Tuning an antibody Fv against a DUF4258 protein

The target is a DUF4258 domain-containing protein from the DPANN group: MALKIRYSKYAREQMVLRGITEREVEEGIRKGIKQFQPPNKILSEYSYYTVVYKKIKDTCFVITIKPRW

The starting Fv (heavy chain HC, light chain LC, each numbered sequentially): VH: QVQLQESGAEVMKPGASVKISCKATGYTLTGGNMEWVKQRPGHGLEWIGEIHLENGRTYYNEKFKGKATFTADTSSNTAYMQLSSLTSEDSAVYYCARALMGNAYWGQGTTLTVSS VL: DIELTQSPATLSVTPGDSVSLSCRASQSVRNYLHWYQQKSHESPRLLIKYANQLMSGIPSRFSGSGSGTDFTLSINSVETEDFGMYFCQQFYTRIVTFGGGTKLEIK

All structures and binding changes here are computed predictions, not lab measurements.

Variant 1. HC L100I+LC F91Y. HC L100, in CDR-H3, only grazes target I33, E45 and R68, while LC F91, in CDR-L3, packs against target P67 and W69. Predicted binding increases, so this becomes the reference. The branched HC I100 settles against I33, and LC Y91 adds R68 to its contacts. HC R98 no longer sits near the like-charged R68, though LC Y50 loses a hydrogen bond to W69. Closer packing and less repulsion could both contribute.

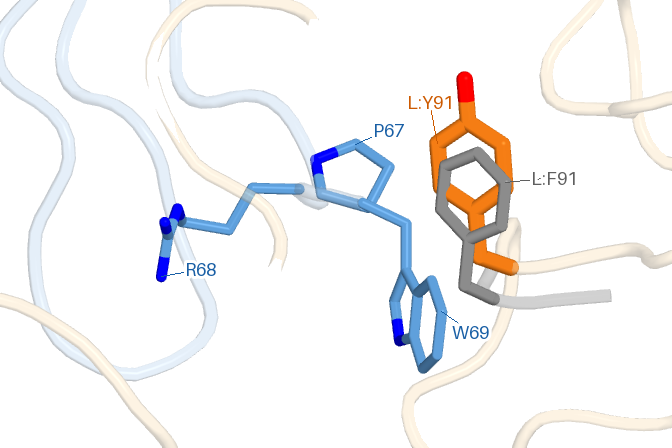
LC F91Y beside target P67, R68 and W69, with the old side chain gray, the new one orange and target residues blue. In every panel, a dashed line is a polar contact in that particular model; the text goes by what most predictions agree on, which may be fewer bonds.

Variant 2. HC G31A+HC M101W. HC G31, in CDR-H1, skims target K31 and E45 to S47. HC M101 lies against target Q35 and hydrogen-bonds through its backbone to E45. The modelled outcome is essentially no change, and the reference stands. HC A31 gains I33, Y46 and a backbone bond with S47, while HC W101 trades Q35 for I33. The added contacts don't explain the flat result.

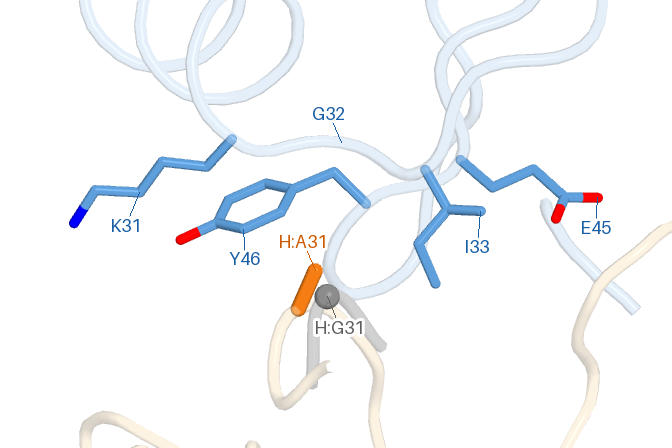
HC G31A with target K31, G32, I33, E45 and Y46.

Variant 3. HC H52N+LC Y91G. HC H52, in CDR-H2, rests on target Y46 and S47, and LC Y91 covers target P67, R68 and W69. The binder is predicted to end up binding far worse. Both smaller replacements hardly reach the target, and LC H34 loses W69 too. Removing two rings with nothing to fill the space probably loosens both patches.

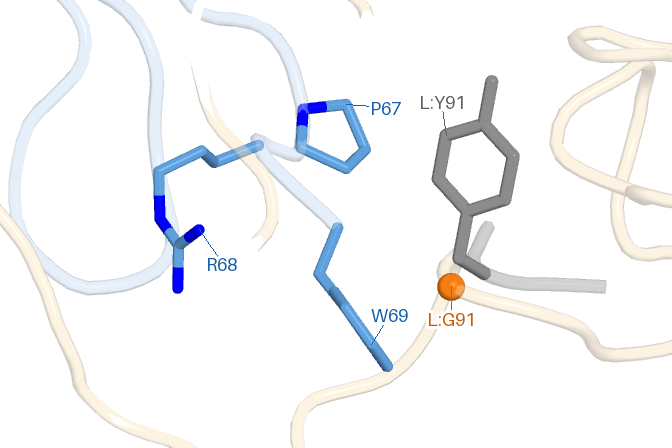
LC Y91G with target P67, R68 and W69.

Variant 4. HC M101W+LC Y91G. HC M101 contacts target Q35 and E45, and LC Y91 lies along target P67 to W69. The model suggests lower affinity than before. HC W101 spreads over I33, K34, Q35 and E45, but LC G91 makes only glancing contact and HC R98 is back near R68. The broader tryptophan contact apparently can't offset the missing tyrosine ring.

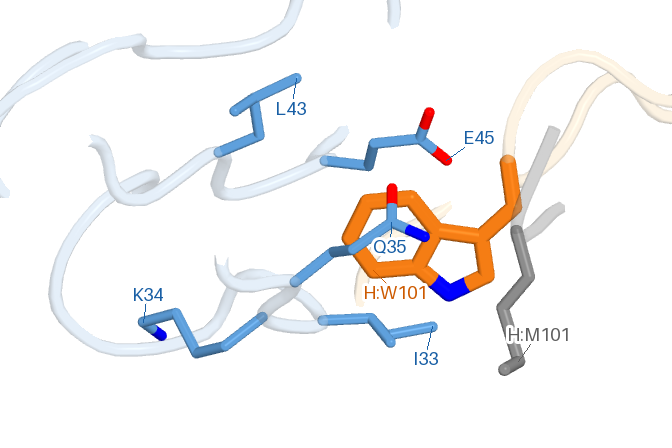
HC M101W with target I33, K34, Q35, L43 and E45.

Variant 5. HC G32H+HC M101W. HC G32 just brushes target S47 and R68, and HC M101 again starts on Q35 and E45. Predicted binding is stronger than the reference's, and both substitutions carry forward. HC H32 packs against target I33, E45 and R68 and hydrogen-bonds to E45. HC W101 covers I33, K34, Q35, L43 and E45, a strand surface that suits a broad, flat ring. Since the tryptophan brought no net gain with its earlier partners, the histidine likely matters, alone or in combination.

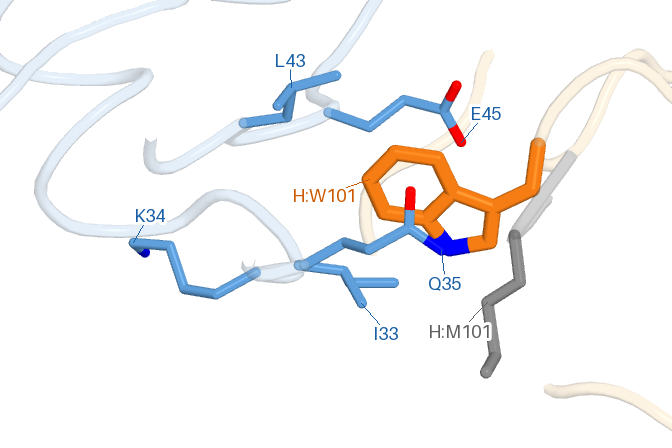
HC M101W with target I33, K34, Q35, L43 and E45.

Variant 6. HC G31Y+LC Y92L. HC G31 makes a backbone-to-backbone hydrogen bond with target S47. LC Y92 leans on target L17 and bonds through its backbone to R18. In the prediction, this pair hurts binding badly. The model can't place the binder reliably, so there are no new contacts to interpret. Crowding at HC 31 and losing the ring at LC 92 are both possible causes.

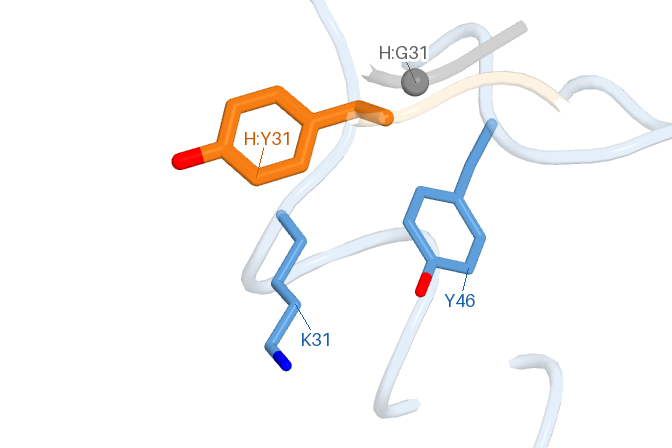
HC G31Y with target K31 and Y46.

Variant 7. LC Y91G+LC V96W. LC Y91 touches target P67 and W69, and LC V96, in the same loop, also touches W69. The computed change in binding is an increase, making this the reference. LC W96 packs against W69, as do LC Y32, L46 and Y50, while HC E35 and LC Q89 stop doing so. LC Y91G was part of two predicted losses, so context seems to matter: the glycine may make room for a tryptophan that replaces the missing bulk and rebuilds the pocket.

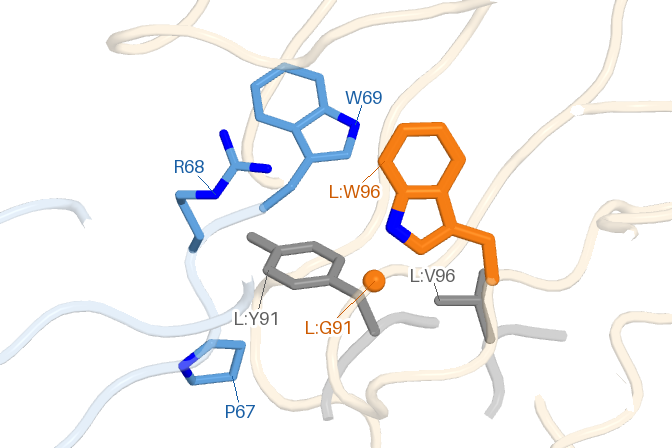
LC Y91G+LC V96W with target P67, R68 and W69.

Variant 8. HC A104Y+LC H34M. Both old residues line the pocket for target W69, and LC H34 also hydrogen-bonds to its backbone. The predicted outcome is a loss. HC Y104 adds a hydrogen bond to W69, but LC M34 offers only packing. Target R68 gains a salt bridge with HC E50 while losing its contacts with HC H32 and A99. The pair plausibly disturbs a pocket that already fits.

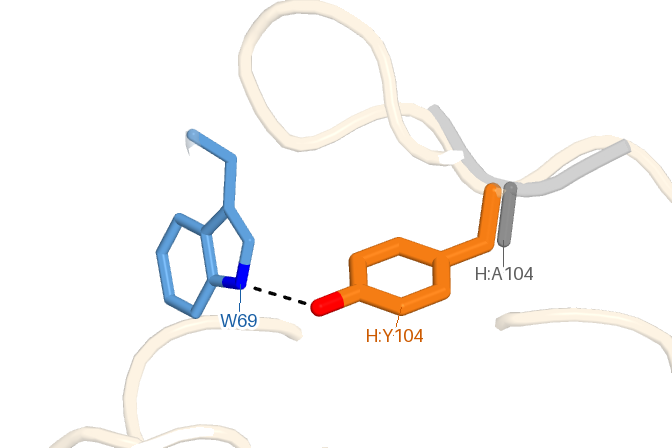
HC A104Y with target W69.

Variant 9. LC Y50M+LC R94Y. LC Y50, in CDR-L2, flanks target W69, and LC R94, in CDR-L3, lies against target Y48. Here the modelled binder ends up binding much worse. LC M50 has no consistent contact, whereas LC Y94 spreads across R18, I20, Y48, Y49, K66 and P67. The HC E35 salt bridge to R68 and the HC W101 bond to E45 disappear. That wide tyrosine footprint may come at the cost of the fit elsewhere.

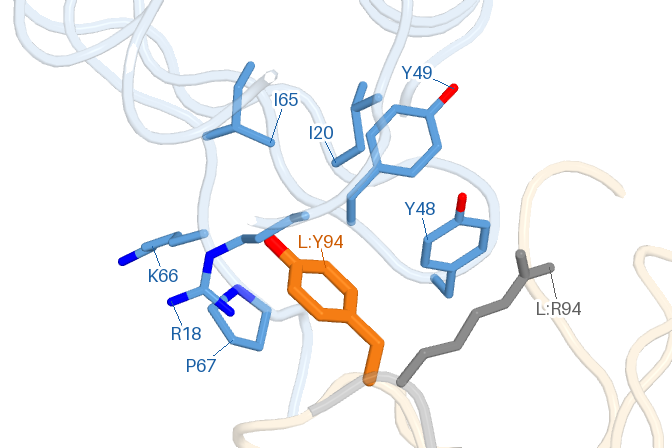
LC R94Y with target R18, I20, Y48, Y49, K66 and P67.

Variant 10. HC N33P+HC R57K. HC N33 sits against target S47, and HC R57 forms a salt bridge with target E27. The model leaves affinity about where it was, so neither is kept. HC P33 touches S47 and R68, while HC K57 makes no lasting contact. Either the E27 bridge contributes little, or gains such as a new HC H52 bond to S47 make up for it.

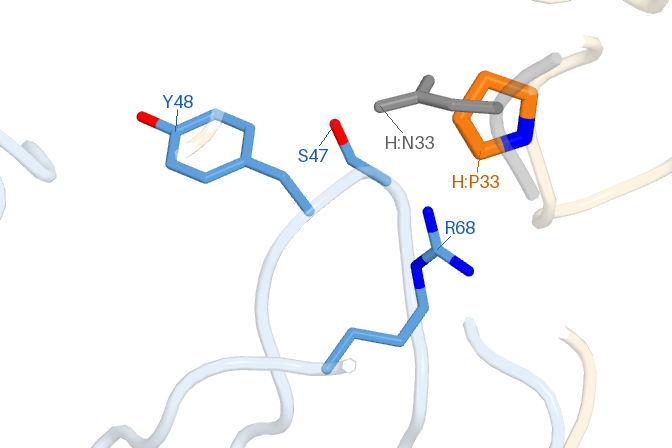
HC N33P with target S47, Y48 and R68.

Variant 11. HC G31A+HC A99V. HC G31 holds its backbone bond with target S47. HC A99 packs against target W69 and bonds through its backbone to R68. Computed binding is stronger than the reference's, and this variant takes over. Both backbone bonds survive, HC A31 adds I33, and HC V99 stays against W69, which gains LC K49 and loses HC A104. Modest nonpolar additions probably fill small gaps, though neither is tested alone.

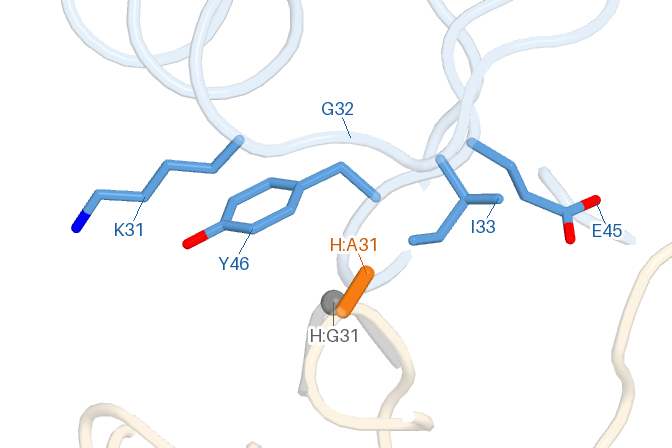
HC G31A with target K31, G32, I33, E45 and Y46.

Variant 12. LC Y32Q+LC G91N. LC Y32, in CDR-L1, packs against target P67 and W69, which LC G91 scarcely reaches. This pair looks very harmful to predicted binding. Both new amides hydrogen-bond to the W69 backbone, but LC H34 loses its own bond there, and LC 32 and K49 no longer pack against W69. Polar groups seem a poor exchange for an aromatic wall, and asparagine may crowd the pocket.

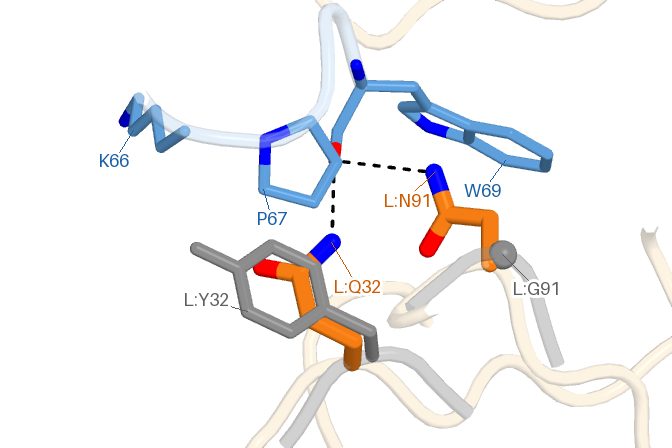
LC Y32Q+LC G91N with target K66, P67 and W69.

Variant 13. HC N33R+LC Y92R. HC N33 contacts target S47, and the LC Y92 backbone bonds to target R18. Predicted binding drops sharply. No trustworthy bound arrangement emerges, so any reason is tentative. Two long, positive side chains near a surface carrying R18 and R68 could bring both crowding and repulsion.

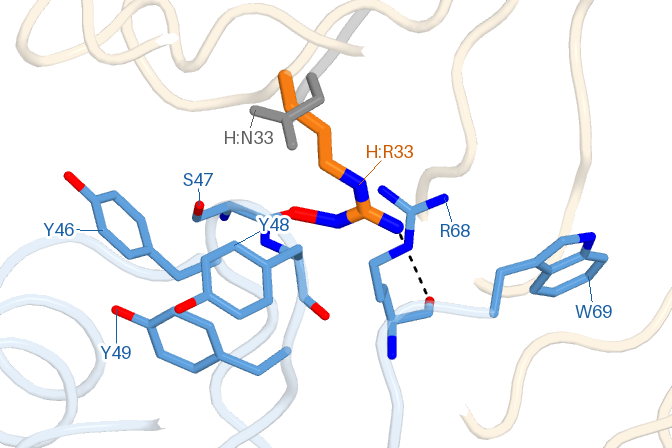
HC N33R with target Y46 to Y49, R68 and W69.

Variant 14. HC I100A+LC G91D. By now HC I100 only grazes target E45, and LC G91 has little contact with P67 and W69. The modelled outcome is a large loss. LC D91 hydrogen-bonds to W69, but burying a charge in an aromatic pocket is likely costly. HC A100 still grazes E45, yet neighbouring HC W101 stops packing against Q35, L43 and E45. The isoleucine may be supporting the loop's shape.

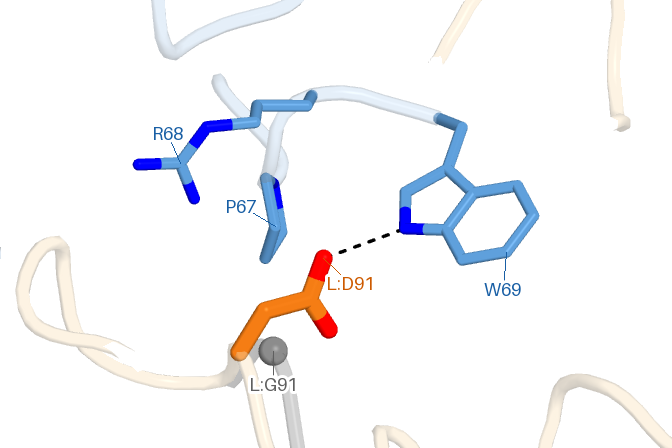
LC G91D with target P67, R68 and W69.

Variant 15. LC Y92F+LC R94L. LC Y92 has its backbone bond to target R18, and LC R94 rests on target Y48. The binder is expected to bind far worse. Both interactions persist, LC F92 adds P67, and LC L94 adds a backbone bond to R68. The contacts don't account for the drop.

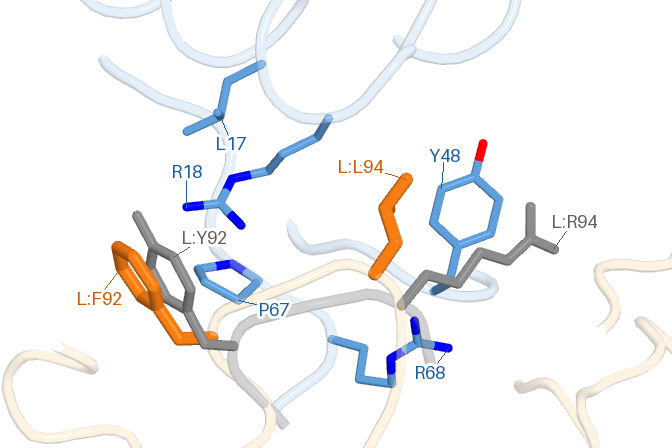
LC Y92F+LC R94L with target L17, R18, Y48, P67 and R68.

Variant 16. HC I100Y+LC Y92G. HC I100 brushes target E45, and LC Y92 meets target R18 through its backbone. The model suggests much lower affinity. The replacements keep those same contacts, but HC N55 loses its hydrogen bond to Y46 and LC Y32 comes away from W69. The damage looks indirect, perhaps through altered CDR3 loop shapes.

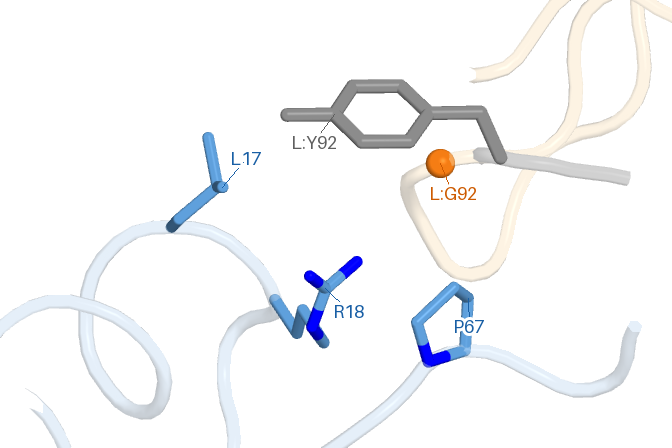
LC Y92G with target L17, R18 and P67.

Variant 17. HC E50R+LC R94E. HC E50, in CDR-H2, hardly touches target Y48, while LC R94 packs against it. Predicted binding is far weaker than the reference's. Both charge-reversed residues pack against Y48, but the salt bridge between HC E35 and target R68 breaks. An arginine at HC 50 may spoil the acidic surroundings that suit R68.

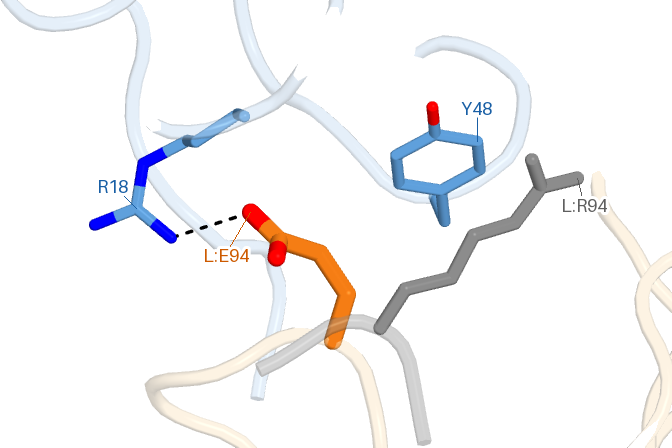
LC R94E with target R18 and Y48.

Variant 18. HC H32G+LC R94K. HC H32 packs against target I33 and E45 and hydrogen-bonds to E45, and LC R94 sits on target Y48. The prediction is that this hurts binding severely. LC K94 keeps Y48, but HC G32 only skims I33. HC A31 and H52 lose S47, and HC W101 loses L43. The histidine probably braces this patch, although the lysine may share the blame.

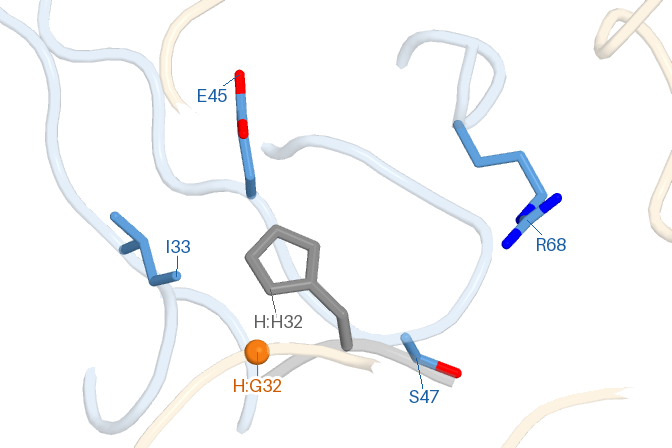
HC H32G with target I33, E45, S47 and R68.

The best design overall is variant 11, with a confidently modelled interface and far better predicted binding than the start. It differs from the start by HC G31A+G32H+A99V+L100I+M101W and LC F91G+V96W: VH: QVQLQESGAEVMKPGASVKISCKATGYTLTAHNMEWVKQRPGHGLEWIGEIHLENGRTYYNEKFKGKATFTADTSSNTAYMQLSSLTSEDSAVYYCARVIWGNAYWGQGTTLTVSS VL: DIELTQSPATLSVTPGDSVSLSCRASQSVRNYLHWYQQKSHESPRLLIKYANQLMSGIPSRFSGSGSGTDFTLSINSVETEDFGMYFCQQGYTRIWTFGGGTKLEIK

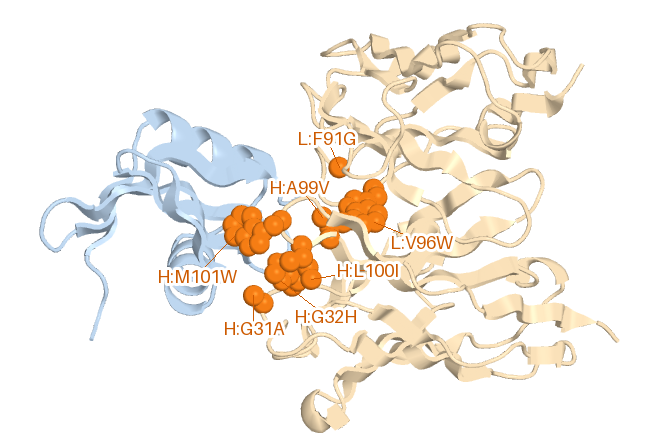
The final complex, target pale blue and binder pale orange, with side chains that differ from the start as orange spheres.

So what does this target want? The predictions favor a snug, largely aromatic pocket around its W69, built from LC Y32, H34, Y50 and W96 with HC V99. LC 91 does best as glycine once LC W96 is present. Next door, target R68 takes a salt bridge from HC E35 and a backbone bond from HC V99. Along target I33 to Q35, L43 and E45, the predictions favor a broad ring at HC 101, a hydrogen-bonding histidine at HC 32 and a small side chain at HC 31, with isoleucine at HC 100. HC H52 and N55 hold target Y46 and S47.

The predictions also favor keeping LC Y92 and R94, by target R18 and Y48. Every variant changing either fares far worse in the model, though always with a second substitution. Avoid emptying the W69 pocket, adding amides or charges to it, or disturbing the acidic partner of R68. Extra contacts alone are a poor guide, since several variants gain them and still lose predicted binding.